# Side-chain replacements in a minibinder against SRP19

The target is SRP19, a signal recognition particle subunit from a Thermoplasmata archaeon.

Target sequence: MPDHLYVYPTYLERGASRQDGRRIPATLALENASHEEIEAAARRLGFTATDEPNKQYPRTAFDSAGRVKIQKPPSMPKTRVLRALAEEIRRGRGRSGKP

Starting binder, 94 residues: SKIKKLLEKIKELLKEEKKKGFKSYSIERKEYKGKIIYYEIFVDGKKIMEVYENFTLEDLENYLKDLIDFYLETLKNPEEYKKEDKEDEELKNQ

Here is the predicted structure of the unmutated complex.
């Protein structure tokens, strides 16, 4: 059975400390990652992803910036999914920034 | 009350999640003027979560399970996460 992971933009945010909610190394993290970018990256990586832009309450320690529900293989560690998402978003941002 | 229902759910979840291999957990009740305001959840002595009355049971379950998994991942690569803590402290000093 697939497992799921809710991914919040704060998990990937370079400006957030681990105590603030970042869940990947700062060197892999992104500035202002959005829930739309996370959904798109998840789909490009082959995950089933559902955008939930209004599912932020009652989470008061994080910004109200949406979340993405991602179906992942049960054996895949959650941090591996997050790292792959960050790298895919970075790749997409680099592609659009190159002529 | 709602906050007491959350405590019972926290206990249920932590009992099951302990099967993942962390050593211990505790729950601290935080009160103001005799009223329970929120719970703090500790795993292996580290605070991982605060739970307030406005949590739904679904959000509590999802967040707690995720936070425990992230904690356990830090045990697999402890030196990398120690480096991140140093980097975070340096950024705050800027």
């Amino acid at each position: 059975m697939p497992d799921h992971l809710y991914v919040y933009p704060t998990y990937l945010e370079r400006g957030a400390s681990r105590q603030d909610g970042r869940r990947i190394p700062a060197t892999l993290a992104l500035e202002n990652a959005s829930h739309e970018e996370i959904e798109a990256a998840a789909r490009r990586l082959g995950f089933t992803a559902t955008d939930e832009p209004n599912k932020q309450y009652p989470r008061t320690a994080f910004d109200s910036a949406g979340r993405v529900k991602i179906q992942k293989p049960p054996s895949m560690p959650k941090t591996r999914v997050l790292r792959a998402l960050a790298e895919e978003i970075r790749r997409g941002r680099g592609r659009s920034g190159k002529p | 009350s709602k906050i007491k229902k959350l405590l019972e759910k926290i206990k249920e979840l932590l009992k099951e999640e302990k099967k993942k291999g962390f050593k211990s957990y505790s729950i601290e009740r935080k009160e103001y003027k005799g009223k329970i305001i929120y719970y703090e959840i500790f795993v292996d002595g580290k605070k991982i979560m605060e739970v307030y009355e406005n949590f739904t049971l679904e959000d509590l379950e999802n967040y707690l399970k995720d936070l425990i998994d992230f904690y356990l991942e830090t045990l697999k690569n402890p030196e990398e996460y120690k480096k991140e803590d140093k980097e975070d402290e340096e950024l705050k000093n800027q």

The site is rich in arginine and lysine, whose charged tips can form salt bridges while their hydrocarbon stems offer packing surface. The binder's second helix runs past target Tyr6, Arg59, Arg67 and Lys78, and its third meets target Arg18, Arg22, Pro25 and Arg83. Every structure and binding effect described here comes from computation, not experiment.

## Asn62→Asp

Asn62, in the binder's second helix, rests against target Tyr6. Swapping in aspartate is predicted to leave an about equally good binder. Asp62 keeps the contact and adds a hydrogen bond to the tyrosine, without evident benefit. The starting design remains the current lead.

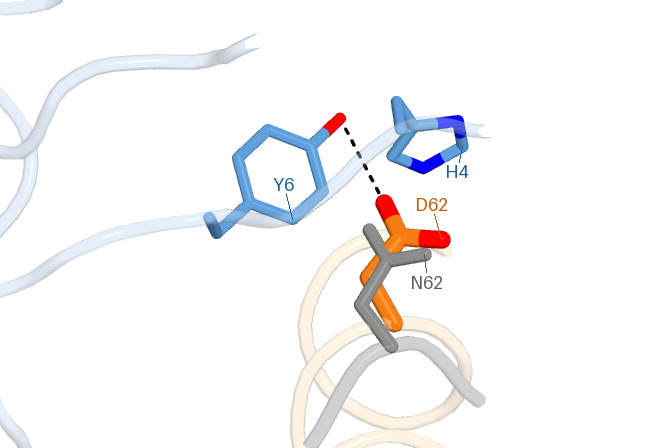
Asn62→Asp near target His4 and Tyr6, with the old side chain gray, the new one orange and target residues blue. Throughout, dashed lines are the polar contacts of just the one model drawn; the text goes by what most predictions agree on, which may be fewer bonds.

## Glu84→Trp

Glu84, in the binder's third helix, lies against target Arg18 and Pro25 and forms a salt bridge with that arginine. Once tryptophan is in the sequence, predicted affinity is higher, and this variant becomes the current lead.

Trp84 gives up the salt bridge but spreads across target Arg18, Arg23, Ile24 and Pro25, while binder Asp59 gains a bridge to target Lys55. A broad ring probably suits this shelf of arginine stems and nonpolar side chains.

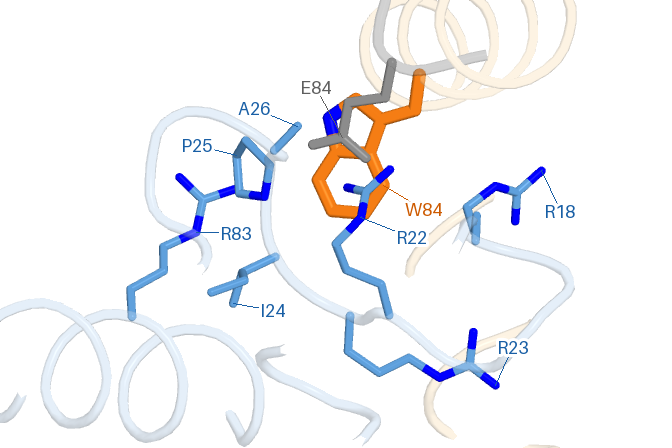
Glu84→Trp beside target Arg18, Arg23, Ile24 and Pro25.

## Asp69→Glu and Glu73→Asp

In the binder's second helix, Asp69 pairs with target Lys78 and Glu73 touches target Thr79. Computationally, the binder carrying both replacements binds comparably to the current lead, which stays. The longer Glu69 keeps the salt bridge and adds packing, while the shorter Asp73 loses steady contact. The effects may cancel, or both may be small.

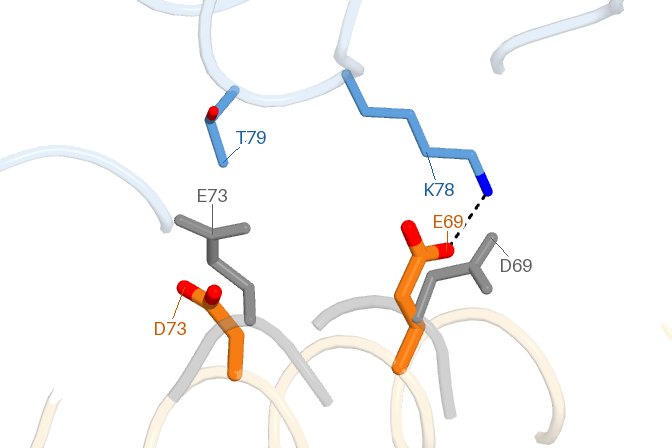
Asp69→Glu and Glu73→Asp with target Lys78 and Thr79.

## Tyr38→Leu and Tyr63→Phe

Binder Tyr38, in the second strand, has no lasting target contact, while Tyr63, in the second helix, meets target Tyr8 and Pro58. With both replaced, predicted affinity increases greatly, and the pair is carried forward.

Phe63 nestles among target Tyr8, Tyr57, Pro58 and Arg59, while Leu38 only grazes target Phe62. The binder's third strand also engages: Met49 meets target Pro58, and Glu50 hydrogen-bonds to the backbone of target Pro58 and Ala61. Removing the hydroxyl at position 63 may let the ring settle against this loop, but neither replacement can be credited alone.

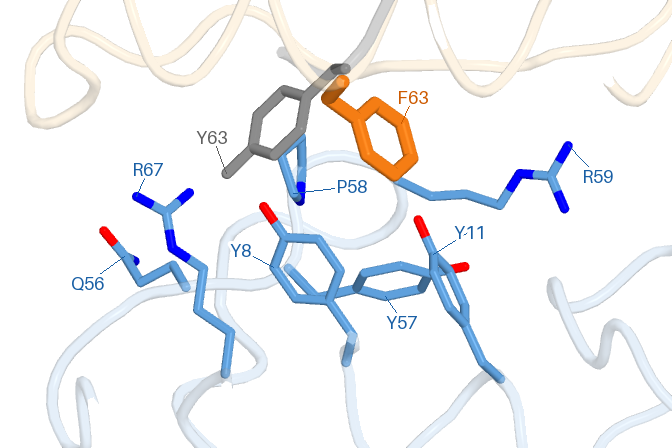
Tyr63→Phe among target Tyr8, Tyr57, Pro58 and Arg59.

## Phe63→Tyr and Trp84→Tyr

Binder Phe63 sits against the target's Pro58 loop, and binder Trp84 covers the shelf around target Ile24. Modelled binding by the double-tyrosine variant trails far behind that of the current lead.

Tyr63 hydrogen-bonds to target Tyr57 but leaves target Tyr8, Tyr84 loses target Arg18 and Arg23, and the third strand's new contacts disappear. The added hydroxyl, the smaller ring or both could be responsible.

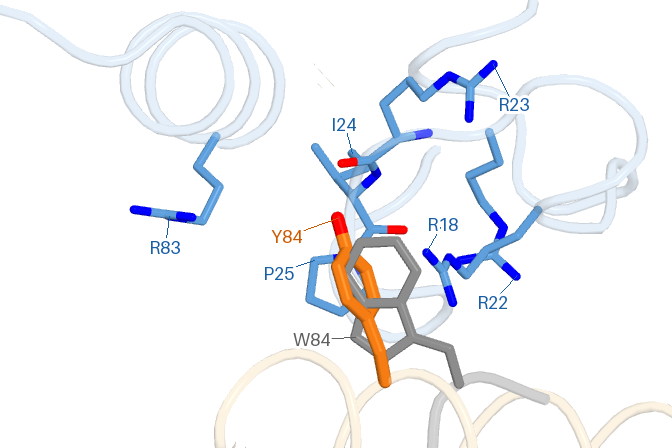
Trp84→Tyr beside target Arg18, Arg23, Ile24 and Pro25.

## Asn62→Asp alongside Phe63

Binder Asn62 still leans on target Tyr6. Swapping in aspartate now leaves a much weaker predicted binder. The hydrogen bond to the tyrosine forms again, but binder Glu50 loses its hold on target Pro58, Arg59 and Ala61. A previously neutral replacement may be costly here because the current lead has strand contacts to lose.

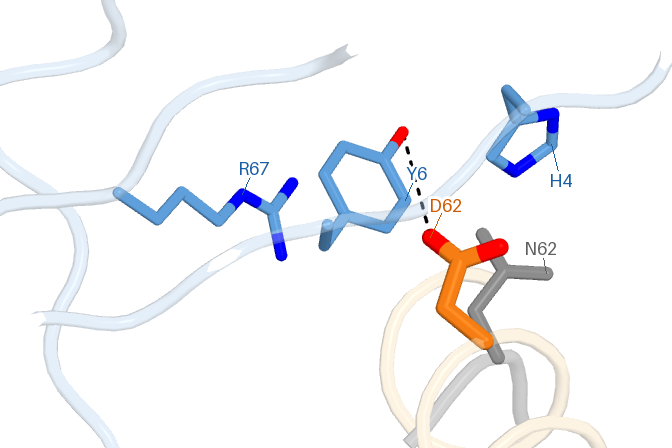
Asn62→Asp near target His4, Tyr6 and Arg67.

## Asp59→Tyr

Asp59, in the binder's second helix, forms salt bridges with target Lys55 and Arg67. Once tyrosine takes its place, computed affinity is much lower. The ring reaches target Tyr8, Tyr57 and Pro58, but the aspartate's bridges vanish and the third strand loosens. Charge appears to matter more than bulk here.

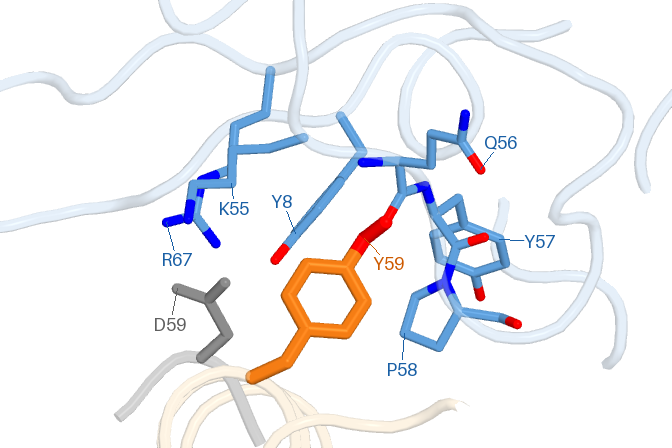
Asp59→Tyr among target Tyr8, Lys55, Tyr57, Pro58 and Arg67.

## Ile48→Leu

Ile48, in the binder's third strand, only brushes target Arg59. Computationally, the leucine variant binds very unfavorably compared with the current lead. Leu48 makes the same faint contact, yet its neighbors Met49 and Glu50 lose contacts with target Pro58 and Arg59. Isoleucine's β-branched shape favors strands and may hold those neighbors in position.

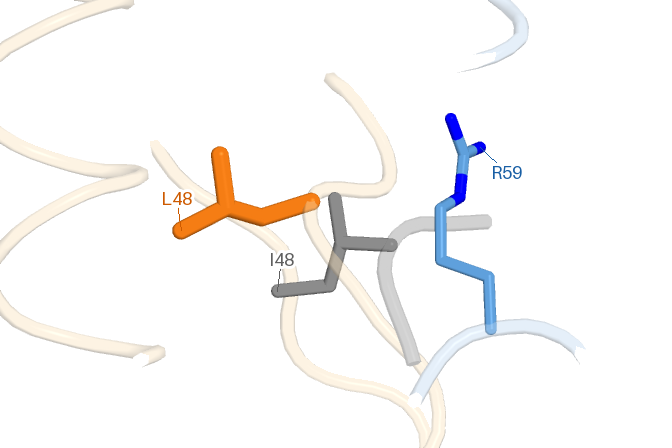
Ile48→Leu near target Arg59.

## Met49→Ser

Next along the binder strand, Met49 presses against target Pro58. With serine there, predicted affinity decreases relative to the current lead. Ser49 merely skims target Arg59, and binder Glu50 trades its hydrogen bonds to the target backbone for a salt bridge with that arginine. Serine is probably too short and polar to cover the proline.

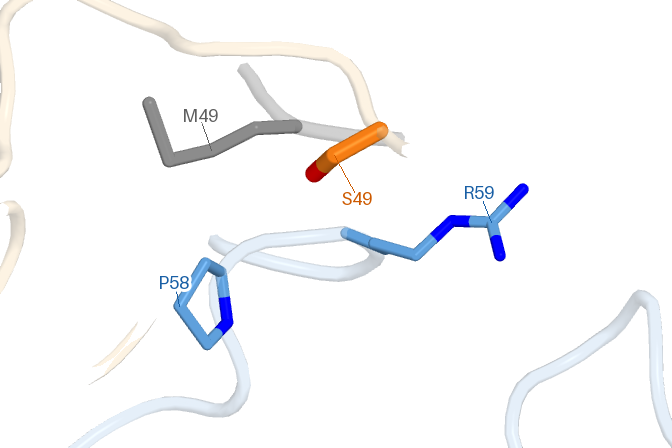
Met49→Ser beside target Pro58 and Arg59.

## Asp85→Glu

Asp85, in the binder's third helix, makes a salt bridge with target Arg18. Predicted binding by the glutamate variant falls far short of the current lead's. Glu85 finds no stable partner, and third-strand contacts are lost too. Since the charge is unchanged, side-chain length seems to matter.

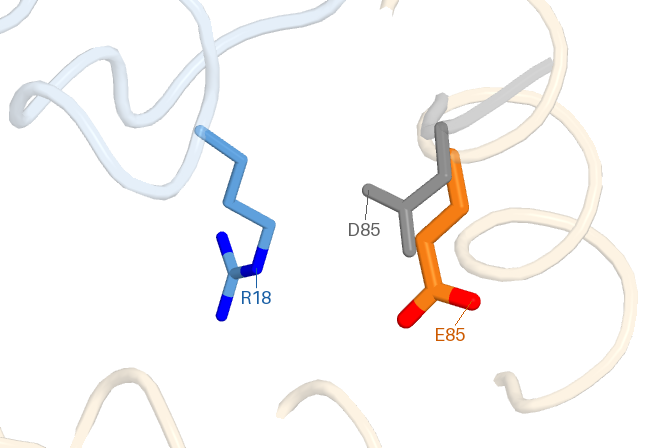
Asp85→Glu near target Arg18.

## Asp85→Tyr

The current lead retains Asp85 and its bridge to target Arg18. Swapping in tyrosine is expected to leave a far weaker binder. Tyr85 lies against the arginine without pairing with its charge, the binder shifts on the target, and third-strand contacts break. The short acid may help fix the binder's orientation.

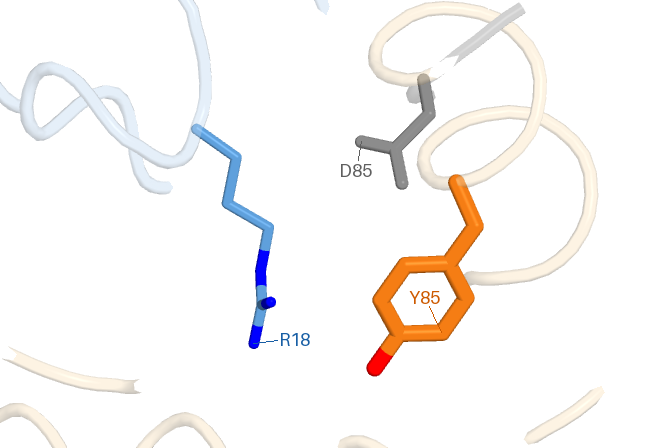
Asp85→Tyr beside target Arg18.

## Leu67→Gln

Leu67, in the binder's second helix, makes only glancing contact with target Arg23 and Arg59. Once glutamine is in the sequence, predicted affinity is higher, making this the current lead. Gln67 hydrogen-bonds to target Arg23, and binder Glu50 gains contact with target Thr60. An amide likely suits these charged surroundings better than a loosely packed hydrocarbon.

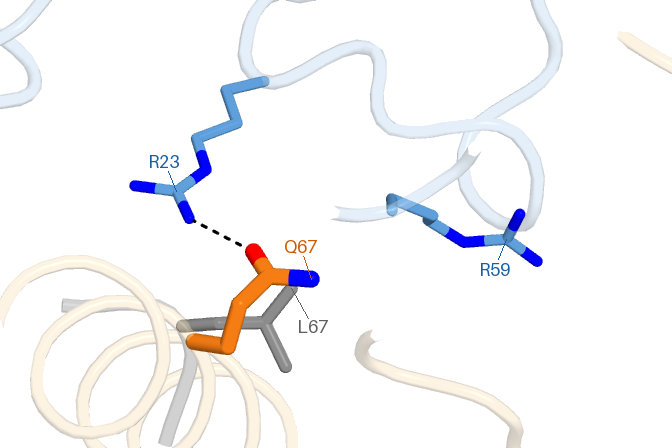
Leu67→Gln with target Arg23 and Arg59.

## Lys5→Glu and Asn62→Asp

Binder Lys5, in the first helix, has no steady target partner, and binder Asn62 now just grazes target Tyr6. Computationally, the variant carrying both replacements binds unfavorably compared with the current lead. Glu5 stays unengaged and Asp62 packs against the tyrosine, while the third strand loses contacts with target Pro58 and Arg59. This variant alone cannot apportion the loss.

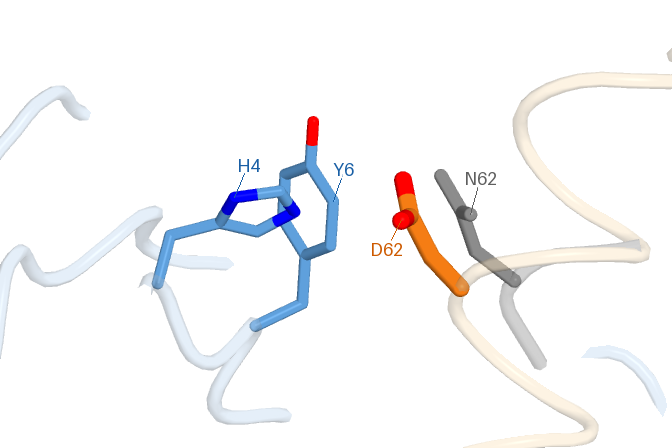
Asn62→Asp near target His4 and Tyr6.

## Asn62→Asp alongside Gln67

Here only binder Asn62, lightly touching target Tyr6, is replaced. Predicted affinity decreases relative to the current lead, so aspartate is costly even without Glu5. Asp62 packs against the tyrosine, while binder Phe55 loses target Tyr57. These small changes do not clearly explain the result.

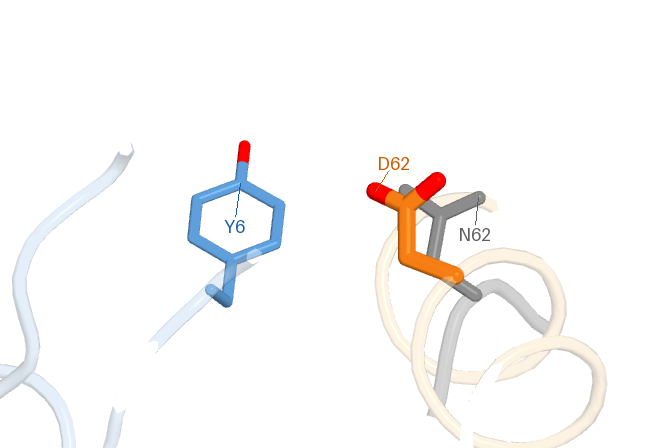
Asn62→Asp beside target Tyr6.

## Lys33→Glu

Lys33 sits in a binder loop without persistent target contact. Modelled binding by the glutamate variant resembles that of the current lead, which is retained. Glu33 also has no partner, so the reversed charge is probably too distant to matter.

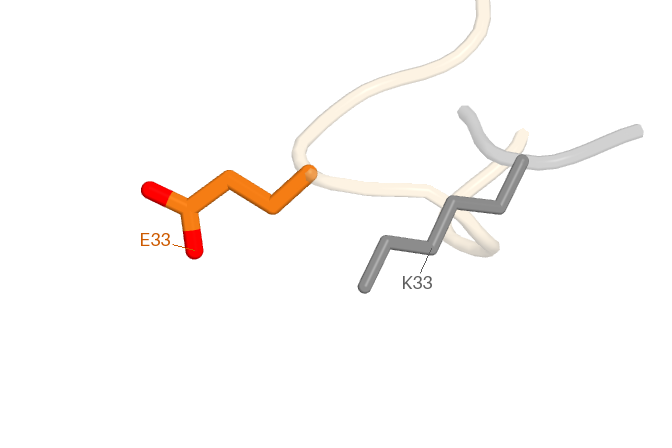
Lys33→Glu, with the old binder laid onto the new pose and no target residue close enough to draw.

## Asp85→Tyr alongside Gln67

Binder Asp85 still pairs with target Arg18. Swapping in tyrosine leaves a much weaker predicted binder in this background too. Packing again replaces the salt bridge, the binder shifts, and its third strand releases target Pro58, supporting the idea that the aspartate sets orientation.

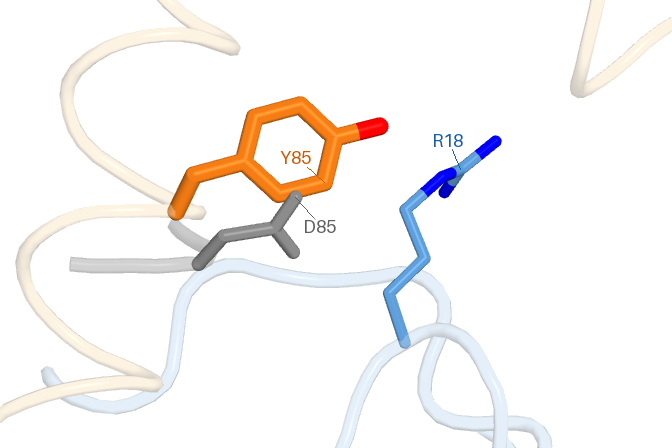
Asp85→Tyr near target Arg18.

## Trp84→Glu

Binder Trp84 covers target Arg18, Arg23, Ile24 and Pro25. Once the original glutamate is back, computed affinity is lower. Glu84 forms a salt bridge with target Arg22 and a hydrogen bond to the backbone of target Ala26, but loses target Arg23 and Ile24. These polar gains apparently cannot replace the ring's coverage.

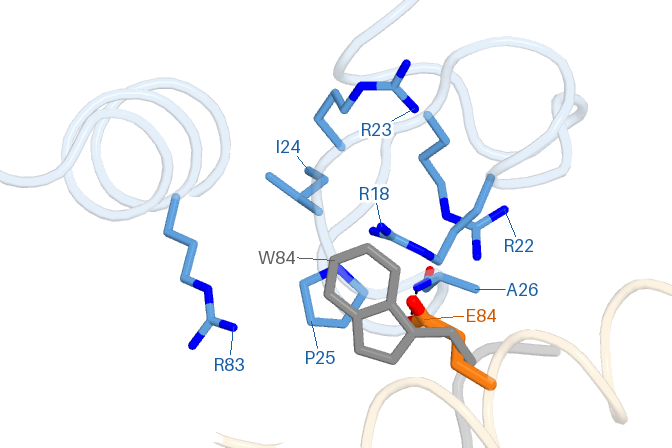
Trp84→Glu among target Arg18, Arg22, Arg23, Ile24, Pro25 and Ala26.

## Asn62→Ile

Binder Asn62 has only its faint contact with target Tyr6. With isoleucine there, predicted affinity decreases relative to the current lead. Ile62 packs against the ring, but the third strand loses contacts with target Pro58 and Thr60. As with aspartate, closer contact with this tyrosine seems to buy little.

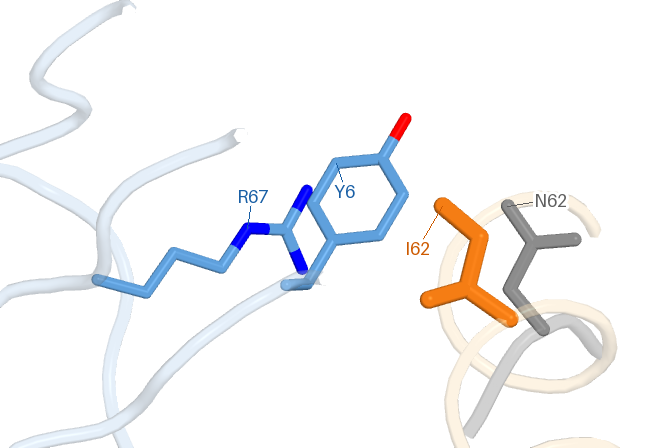
Asn62→Ile near target Tyr6 and Arg67.

## The resulting design and what the target wants

The best design overall carries Tyr38→Leu, Tyr63→Phe, Leu67→Gln and Glu84→Trp. It is predicted to bind far better than the starting design, with a confidently modelled interface.

Final sequence: SKIKKLLEKIKELLKEEKKKGFKSYSIERKEYKGKIILYEIFVDGKKIMEVYENFTLEDLENFLKDQIDFYLETLKNPEEYKKWDKEDEELKNQ

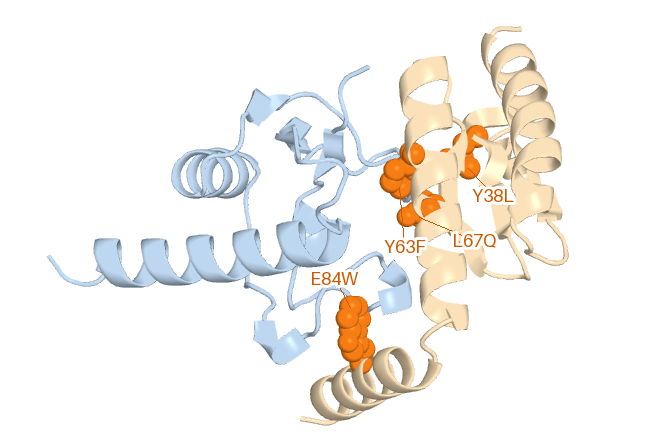
The final complex, with the target pale blue, the binder pale orange and side chains that differ from the start as orange spheres.

The predictions favor a broad aromatic ring at binder position 84, over the target's Arg23–Pro25 stretch, and glutamine at 67 to hydrogen-bond with target Arg23. They also favor phenylalanine at 63 against the target's Pro58 loop, although its benefit appears only together with Leu38.

Aspartate is preferred at binder position 59, facing target Lys55 and Arg67, and at 85, facing target Arg18. Binder Asp66, Glu80 and Asp88 supply further salt bridges, though no variant tests them. In the binder's third strand, the models favor β-branched Ile48 and long, nonpolar Met49, with Glu50 bonded to the target backbone.

The predictions argue against trading Asp59 or Asp85 for tyrosine, lengthening Asp85, shrinking Met49 or Trp84, and replacing Asn62 with aspartate or isoleucine. Most variants with weaker predicted binding lose third-strand contacts, even when the replacement lies elsewhere, so each local gain needs weighing against the whole interface.